Biochemist: Which surface of the target does this antibody Fv cover?

Structural biologist: It lies across several strands and the adjoining loops of a META domain-containing protein from a Bacteroidota bacterium. All the structures and binding effects we discuss are computed, not measured.

Biochemist: The target sequence is: MKKYLTIIISAFILSSNAQPVLKDVTWVLLKIEDKAAKTCLTISHDHSVLLFEDSTYAGYGCDAFSGRYKINGNKINFIGGMSITNAGCSNPEDYTAEDYIMKNFIQLEYKIVDDNLILNKDDNVIFTFVKRAKKKKGNKHNKHNK

The starting Fv is: VH: QVQLVQSGAEVKKPGASVKVSCKASGYTFTSLYIHWVRQAPGQGLEYMGWIKAKDGDTNYAQKFQGRVTMTRDTSISTVYMEVRRLRSDDTAVYYCATRLSHYLVWGQGTLVTVSS VL: DIVMTQSPSSLSASVGDRVTITCRASQNIAIALHWYQHEPGKAPKLLIYAADLLEGGVTSRFSGSGSGTDFTLTISTLQPEDFATYYCLQHWSDLFTFGGGTKVDIK

A model of the two together, with the target as the first chain:
């Protein structure tokens, strides 16, 4: 057991398998920064979500979307294309966020800093997600939620 | 906040047509998709399709292809849903709804009664 | 298109009971499933979205689970106000589909 752990441990490989807690967490999209366009889209609600299972991801906001992913070191690869609906959500903020997701969910660096998931495309497009509180903390972030 | 107000109840004979209106307010109309759902007495909810307010593009559930037409008038922020060649089993409450994010905002419903 | 098979079609239960309702999709719909409560004379009320996320303002007695093809709505402790019909709704395709509904009668 110790010998396998030593052989498998490069700090990088152990870091990717140390389970930054992607799974079983509802990630709520907070904002998207686009350095080239010099824009920051701040999401005005808490209903745009991303979830990870063992090898699949799924999200919901304007449309539902899903696909497969793999972790390799500090990189997350969204593989095999994305399935996405076109059922007509009437929120242009969400359409814009969805467009960024469709275009950039290919290979991203990821990290977790305090309850935030940061997905980074080439230091240019940066997605920030917050961990959704499942308890009765209320919607003070979205006081304003409805 | 978006609000949907539908036209009033209608009584029709078999073979006729009915046209139900749905007026939207409190949001940019041309960014809306309007969905239509009906419920016959004692039956479940049945999805009919949608119309995109911006350009009038439509998509109908297979059961309603060829009998349902949806149109819109952007100048009065209103969508219309027409059912042709009515049968007694088209008696239902018809709802319009719009999806903002993950949820639907519903109109109040319009009862259409088809009887001889 | 996508068929949603909901069961049971009806049930009777006492206040305080745990109630479980299921939906099965005819194909994989990932997490694109919502649960609605519908009372006669009212618009449908969203309870659960994206399979297991509780809508704001909805009591935590309601919970959802599942992904892919099999989904469950649970009412942990049935209350008199939960007398209603419950529907699942898939959002996976361009055209939504409701399950057949589950009428919950409270003794």
């Amino acid at each position: 057991m110790k010998k396998y752990l030593t052989i498998i441990i490069s700090a990088f490989i152990l870091s990717s398998n140390a389970q930054p807690v992607l799974k079983d967490v509802t990630w709520v999209l907070l904002k998207i920064e686009d350095k080239a366009a010099k824009t920051c889209l701040t999401i005005s609600h808490d209903h745009s979500v991303l979830l990870f299972e063992d090898s699949t991801y799924a999200g919901y906001g304007c449309d539902a979307f899903s696909g497969r992913y793999k972790i390799n070191g500090n990189k997350i690869n969204f593989i095999g294309g994305m399935s996405i609906t076109n059922a007509g959500c009437s929120n242009p903020e969400d359409y814009t966020a969805e467009d960024y997701i469709m275009k950039n969910f290919i290979q991203l660096e990821y990290k977790i800093v305090d309850d935030n998931l940061i997905l980074n495309k080439d230091d240019n497009v940066i997605f920030t997600f917050v961990k959704r509180a499942k308890k009765k903390k209320g919607n003070k972030h979205n006081k304003h939620n409805k | 906040q978006v609000q949907l107000v539908q036209s009033g109840a209608e009584v029709k004979k078999p073979g006729a047509s009915v046209k139900v209106s749905c007026k939207a307010s409190g949001y940019t109309f041309t960014s809306l998709y309007i969905h239509w759902v009906r419920q016959a007495p004692g039956q479940g909810l049945e999805y009919m399709g949608w119309i995109k307010a911006k350009d009038g593009d439509t998509n109908y559930a297979q059961k309603f292809q060829g009998r349902v037409t949806m149109t819109r008038d952007t100048s009065i922020s209103t969508v219309y849903m027409e059912v042709r060649r009515l049968r007694s089993d088209d008696t239902a409450v018809y709802y319009c709804a719009t999806r903002l994010s993950h949820y639907l905002v519903w109109g109040q419903g319009t009862l259409v009664t088809v009887s001889s | 298109d996508i068929v949603m098979t909901q069961s049971p079609s009806s049930l009777s239960a006492s206040v305080g009971d745990r109630v479980t309702i299921t939906c099965r999709a005819s194909q994989n719909i990932a997490i694109a499933l919502h649960w609605y409560q519908h009372e006669p004379g009212k618009a449908p009320k969203l309870l659960i979205y994206a399979a297991d996320l509780l809508e704001g303002g909805v009591t935590s007695r309601f919970s959802g689970s599942g992904s892919g093809t099999d989904f469950t709505l649970t009412i942990s402790t049935l209350q008199p106000e939960d007398f209603a019909t419950y529907y699942c709704l898939q959002h996976w395709s361009d055209l939504f589909t409701f399950g057949g509904g589950t009428k919950v009668d409270i003794k």

Numbering runs sequentially along each chain, and residues without a VH or VL label belong to the target. What does VH Leu32→Phe, in CDR-H1, do in round one?

Structural biologist: It is predicted to destabilize the complex. The leucine only grazes Ser90, and the variant cannot be placed reliably. Perhaps the ring is too bulky here. The starting design remains the parent, our best so far.

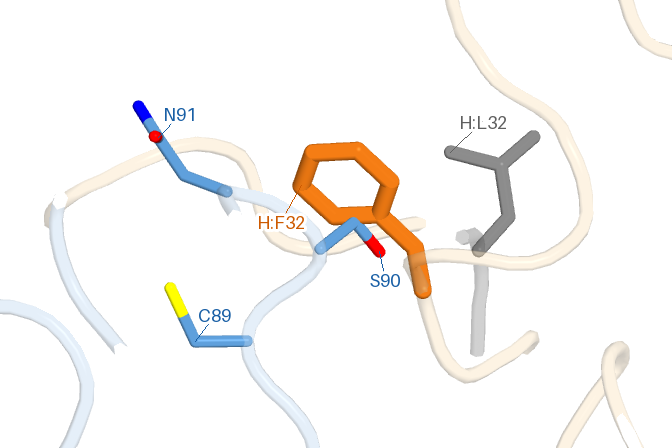
VH Leu32→Phe overlaid on the parent's pose near Cys89, Ser90 and Asn91, with the old side chain gray, the new one orange and target residues blue. Only one of the repeated predictions is pictured each time, with dashes for its possible hydrogen bonds; the text counts only contacts that most of the models share.

Biochemist: What about VL Ala30→Pro, in CDR-L1?

Structural biologist: Predicted affinity increases. Alanine just brushes Ser66, whereas proline rests against Ala58 on a target strand, and neighboring VL Ile31 gains packing on Tyr60. The ring may add nonpolar contact and stiffen the loop, outweighing a lost hydrogen bond from VH Arg99 to Ser90. This becomes the parent.

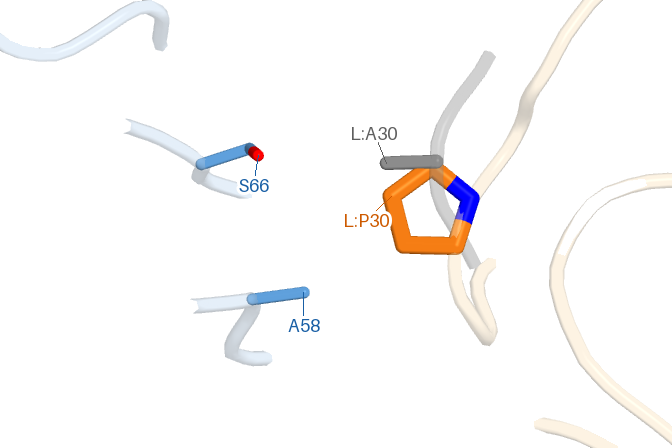
VL Ala30→Pro with target Ala58 and Ser66.

Biochemist: And VH Asp57→Thr, in CDR-H2?

Structural biologist: Predicted binding is essentially unchanged. Neither residue keeps a steady contact with the target, which probably explains why removing the charge matters so little. The parent keeps aspartate.

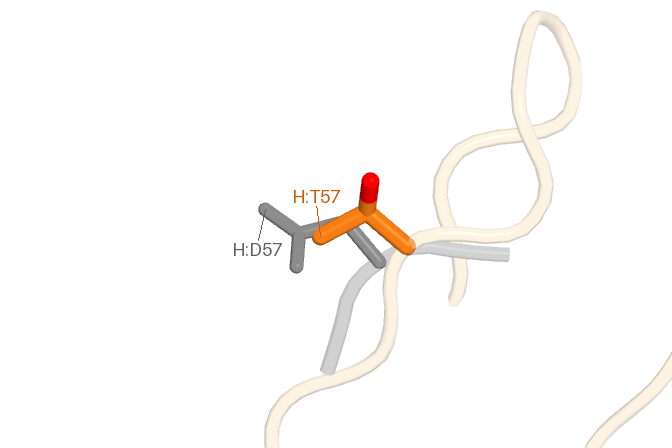
VH Asp57→Thr, with no target residue close enough to draw.

Biochemist: Round four pairs VH Tyr33→Arg in CDR-H1 with VL Glu55→His in CDR-L2. What happens?

Structural biologist: The pair is predicted to diminish binding and is dropped. The tyrosine hydrogen-bonds to Asn86 and lies against Ala87 and Gly88, while the glutamate has no lasting target contact. Losing a flat ring against those small residues could hurt, but the variant has no trustworthy pose, and neither mutation is tested alone.

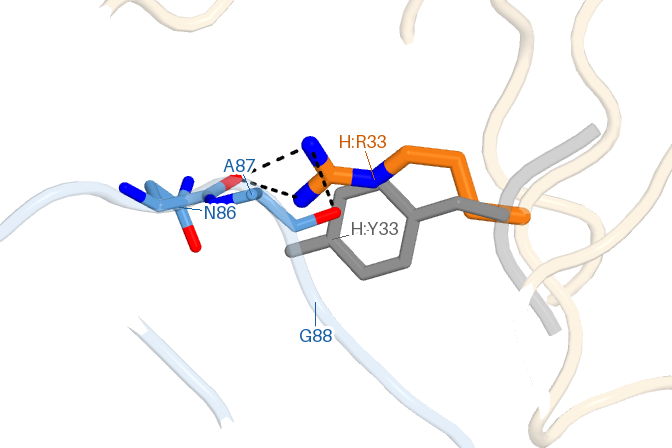
VH Tyr33→Arg with target Asn86, Ala87 and Gly88.

Biochemist: How does the framework mutation VL Tyr49→His fare?

Structural biologist: It is predicted to stabilize the complex, and it carries forward. Both rings hydrogen-bond to Asp46 and pack against His47, so local contacts don't explain the gain. The pose shifts, however: VH Tyr33 leaves Ala87 and engages Cys89, Ser90 and Tyr95, while VH Tyr27 and VH Ser31 release Ser90. The smaller ring may let the Fv settle differently.

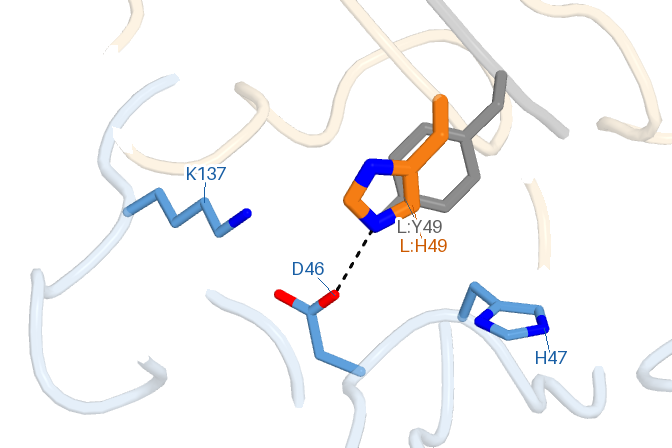
VL Tyr49→His with target Asp46, His47 and Lys137.

Biochemist: What does VL Asp52→Glu do in CDR-L2?

Structural biologist: Predicted affinity decreases, so the parent stands. Aspartate forms a salt bridge with Arg132, while the longer glutamate hydrogen-bonds to Thr26 instead. The pose moves, and VH Tyr33 loses its newly gained contacts. In this parent, the new bond apparently fails to repay those losses.

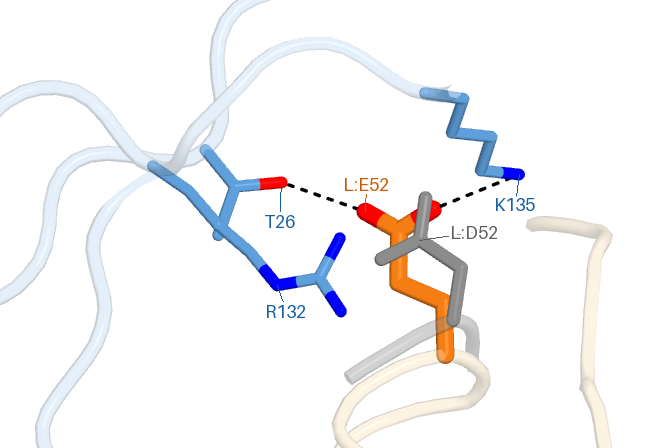
VL Asp52→Glu with target Thr26, Arg132 and Lys135.

Biochemist: And VH Ser101→Thr in CDR-H3, together with VL Asp94→Ala in CDR-L3?

Structural biologist: That variant is a far poorer predicted binder and is set aside. The serine hydrogen-bonds to His47, and the aspartate sits against Thr85 and Asn86, bonding to the latter's backbone. Alanine cannot make that side-chain bond, and threonine's methyl might crowd its site. The variant's placement is uncertain, though, and either mutation could be responsible.

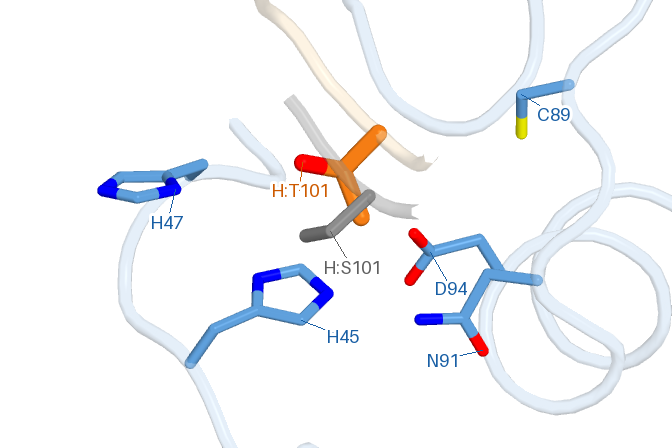
VH Ser101→Thr with target His45, His47, Cys89, Asn91 and Asp94.

Biochemist: What about VH Ser101→Asp alone?

Structural biologist: It is predicted to bind worse, so serine stays. Aspartate touches His47 and hydrogen-bonds to Asn91, but gives up serine's bond to His47 and brings a negative charge close to target Asp94. Repulsion is a plausible cause. The pose also shifts, taking VH Tyr33 off Cys89 and Tyr95.

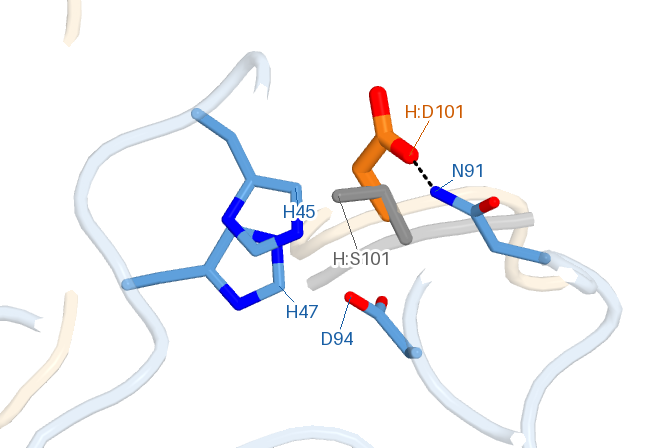
VH Ser101→Asp with target His45, His47, Asn91 and Asp94.

Biochemist: Round nine combines VL Trp92→Phe and VL Asp94→Gln, both in CDR-L3. What is the result?

Structural biologist: They are predicted to destabilize the complex severely, and neither is kept. In the parent, tryptophan covers Ala58 and Ala64, and aspartate holds the Asn86 backbone. A smaller ring may cover less of the strands, and glutamine may overreach, but there is no dependable model of the variant and their effects cannot be separated.

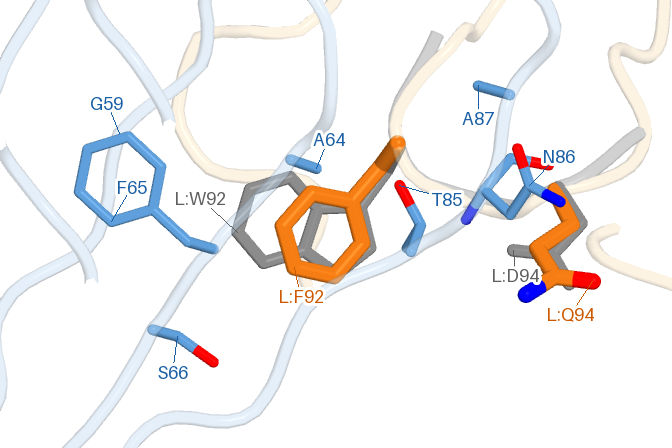
VL Trp92→Phe and VL Asp94→Gln overlaid on the parent's pose, near target residues including Ala64, Ser66, Thr85 and Asn86.

Biochemist: How about VH His102→Asn in CDR-H3 with VL His91→Gln in CDR-L3?

Structural biologist: Together they are predicted to boost binding, giving a new parent. Asparagine retains the packing and backbone hydrogen bond to His47, though not histidine's side-chain bond. Glutamine skims Ala64, as its predecessor does, and also Tyr60. VH Ser101 now packs against His45 and His47, and VH Tyr103 against His47. CDR-H3 may fit more closely there, but the credit belongs to the pair.

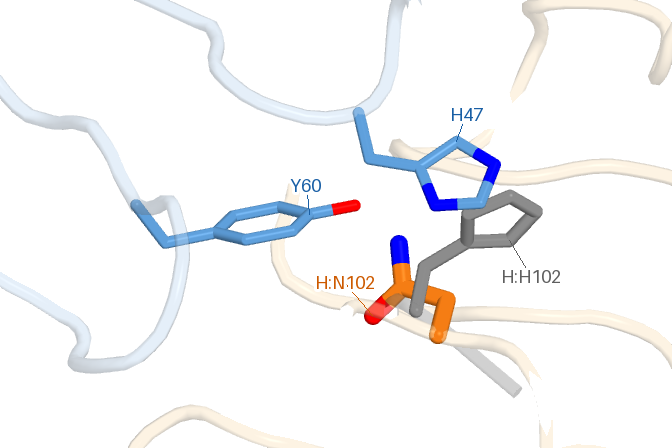
VH His102→Asn with target His47 and Tyr60.

Biochemist: What happens with VH Thr98→Gln in CDR-H3 plus VL Asp52→Glu?

Structural biologist: This is a better predicted binder, and both mutations carry forward. Glutamine hydrogen-bonds to Ser90, as threonine does. Glutamate bonds to Thr26 and lies against Lys134, which aspartate hardly reaches. Elsewhere, VH Lys52 gains a bond to the Asn86 backbone, while VH Arg99 loses one to Gly61.

Unlike in round six, this parent's aspartate has no salt bridge with Arg132 to lose. That might make glutamate affordable, or glutamine might be compensating for it.

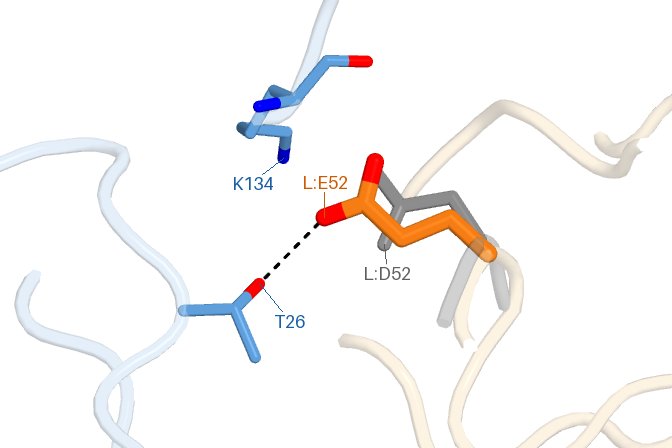
VL Asp52→Glu with target Thr26 and Lys134.

Biochemist: And VL Ile31→His, in CDR-L1?

Structural biologist: It is predicted to diminish binding, so isoleucine stays. Isoleucine nestles against Val49 and Leu51, whereas histidine keeps only Leu51. A polar ring probably suits this hydrophobic strand patch less well. VL Glu55 also ends up near the like charge of Asp46.

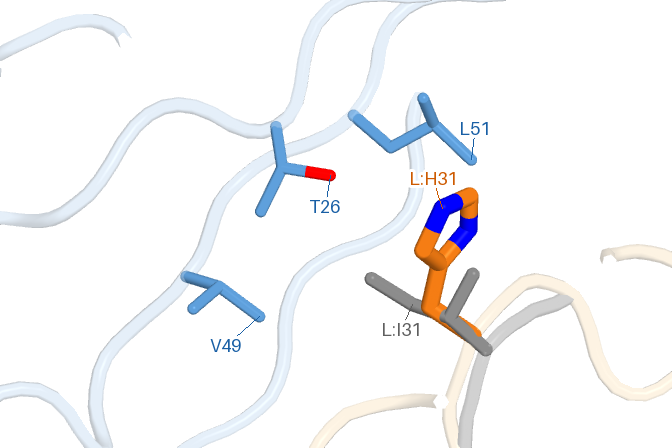
VL Ile31→His with target Thr26, Val49 and Leu51.

Biochemist: What comes of VL Leu53→Lys in CDR-L2 with VL Ser93→Thr in CDR-L3?

Structural biologist: Predicted affinity decreases sharply, and the parent is retained. Leucine rests against Arg132. Lysine keeps that contact and adds a salt bridge to Asp46, but places its positive charge beside the arginine. VL Pro30, VL Ile31 and VL Ala50 each lose packing on the strands. Serine and threonine both merely graze Thr85, so I suspect the lysine, although this round doesn't isolate it.

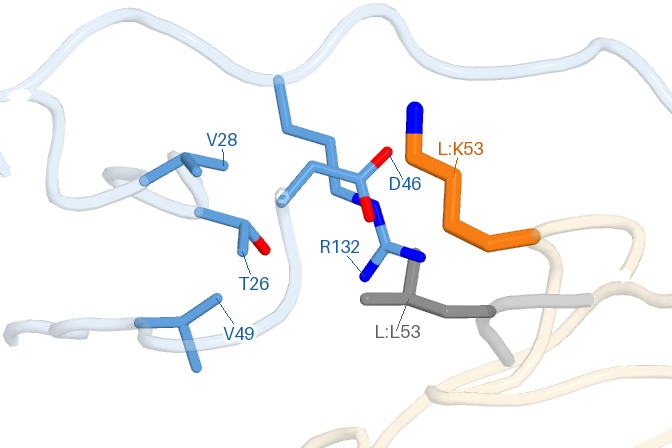
VL Leu53→Lys with target Thr26, Val28, Asp46, Val49 and Arg132.

Biochemist: What about VL Gln91→Thr?

Structural biologist: It is predicted to bind far worse, and glutamine stays. Both residues make only glancing contact with Ala64, which doesn't explain so large a drop. The effect may be indirect: among other rearrangements, VH Ser101 trades its hydrogen bond with His47 for one with His45, and VH Lys52 releases the Asn86 backbone.

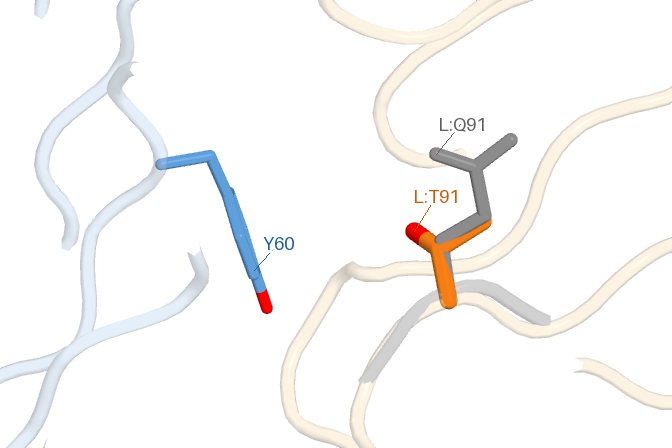
VL Gln91→Thr with target Tyr60.

Biochemist: And VH Leu100→Ile, in CDR-H3?

Structural biologist: Predicted affinity stays about level, so the parent keeps leucine. Leucine's backbone hydrogen-bonds to that of Asn91, while isoleucine only brushes Cys89, Ser90 and Asn91. The contacts don't show why losing that bond costs so little.

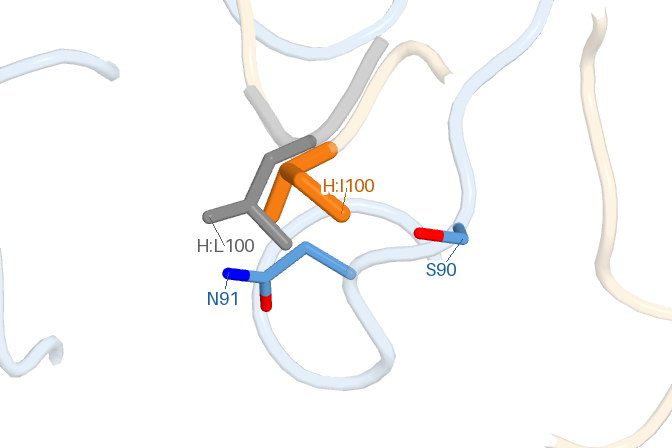
VH Leu100→Ile with target Ser90 and Asn91.

Biochemist: Which design comes out best overall?

Structural biologist: The one from round eleven, which is predicted to bind far better than the start and has a confidently modelled interface. It carries Thr98→Gln and His102→Asn in VH, and Ala30→Pro, Tyr49→His, Asp52→Glu and His91→Gln in VL.

Its sequence is: VH: QVQLVQSGAEVKKPGASVKVSCKASGYTFTSLYIHWVRQAPGQGLEYMGWIKAKDGDTNYAQKFQGRVTMTRDTSISTVYMEVRRLRSDDTAVYYCAQRLSNYLVWGQGTLVTVSS VL: DIVMTQSPSSLSASVGDRVTITCRASQNIPIALHWYQHEPGKAPKLLIHAAELLEGGVTSRFSGSGSGTDFTLTISTLQPEDFATYYCLQQWSDLFTFGGGTKVDIK

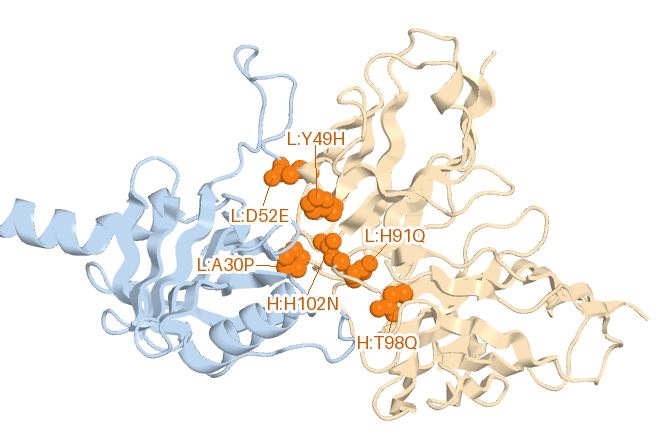
The final complex, with the target pale blue, the binder pale orange and side chains that differ from the start as orange spheres.

Biochemist: So what does this target want from a binder?

Structural biologist: On the strands, the predictions favor nonpolar cover: VL Pro30 on Ala58, VL Ile31 on Val49 and Leu51, and the broad ring of VL Trp92 over Ala58, Ala64 and Ser66.

Along the loop from Thr85 to Asn91, they favor aromatic packing from VH Tyr33, VH Trp50 and VL Phe96, with hydrogen bonds from VH Lys52, VH Gln98, VH Arg99 and VL Asp94. Around Asp46 and His47, they favor compact polar side chains: VH Ser101, VH Asn102 and VL His49.

They argue against placing negative charge near target Asp94, histidine at VL 31, phenylalanine at VH 32 or threonine at VL 91. Paired mutations suggest, less firmly, avoiding positive charge beside Arg132 and leaving VH Tyr33, VL Trp92 and VL Asp94 in place.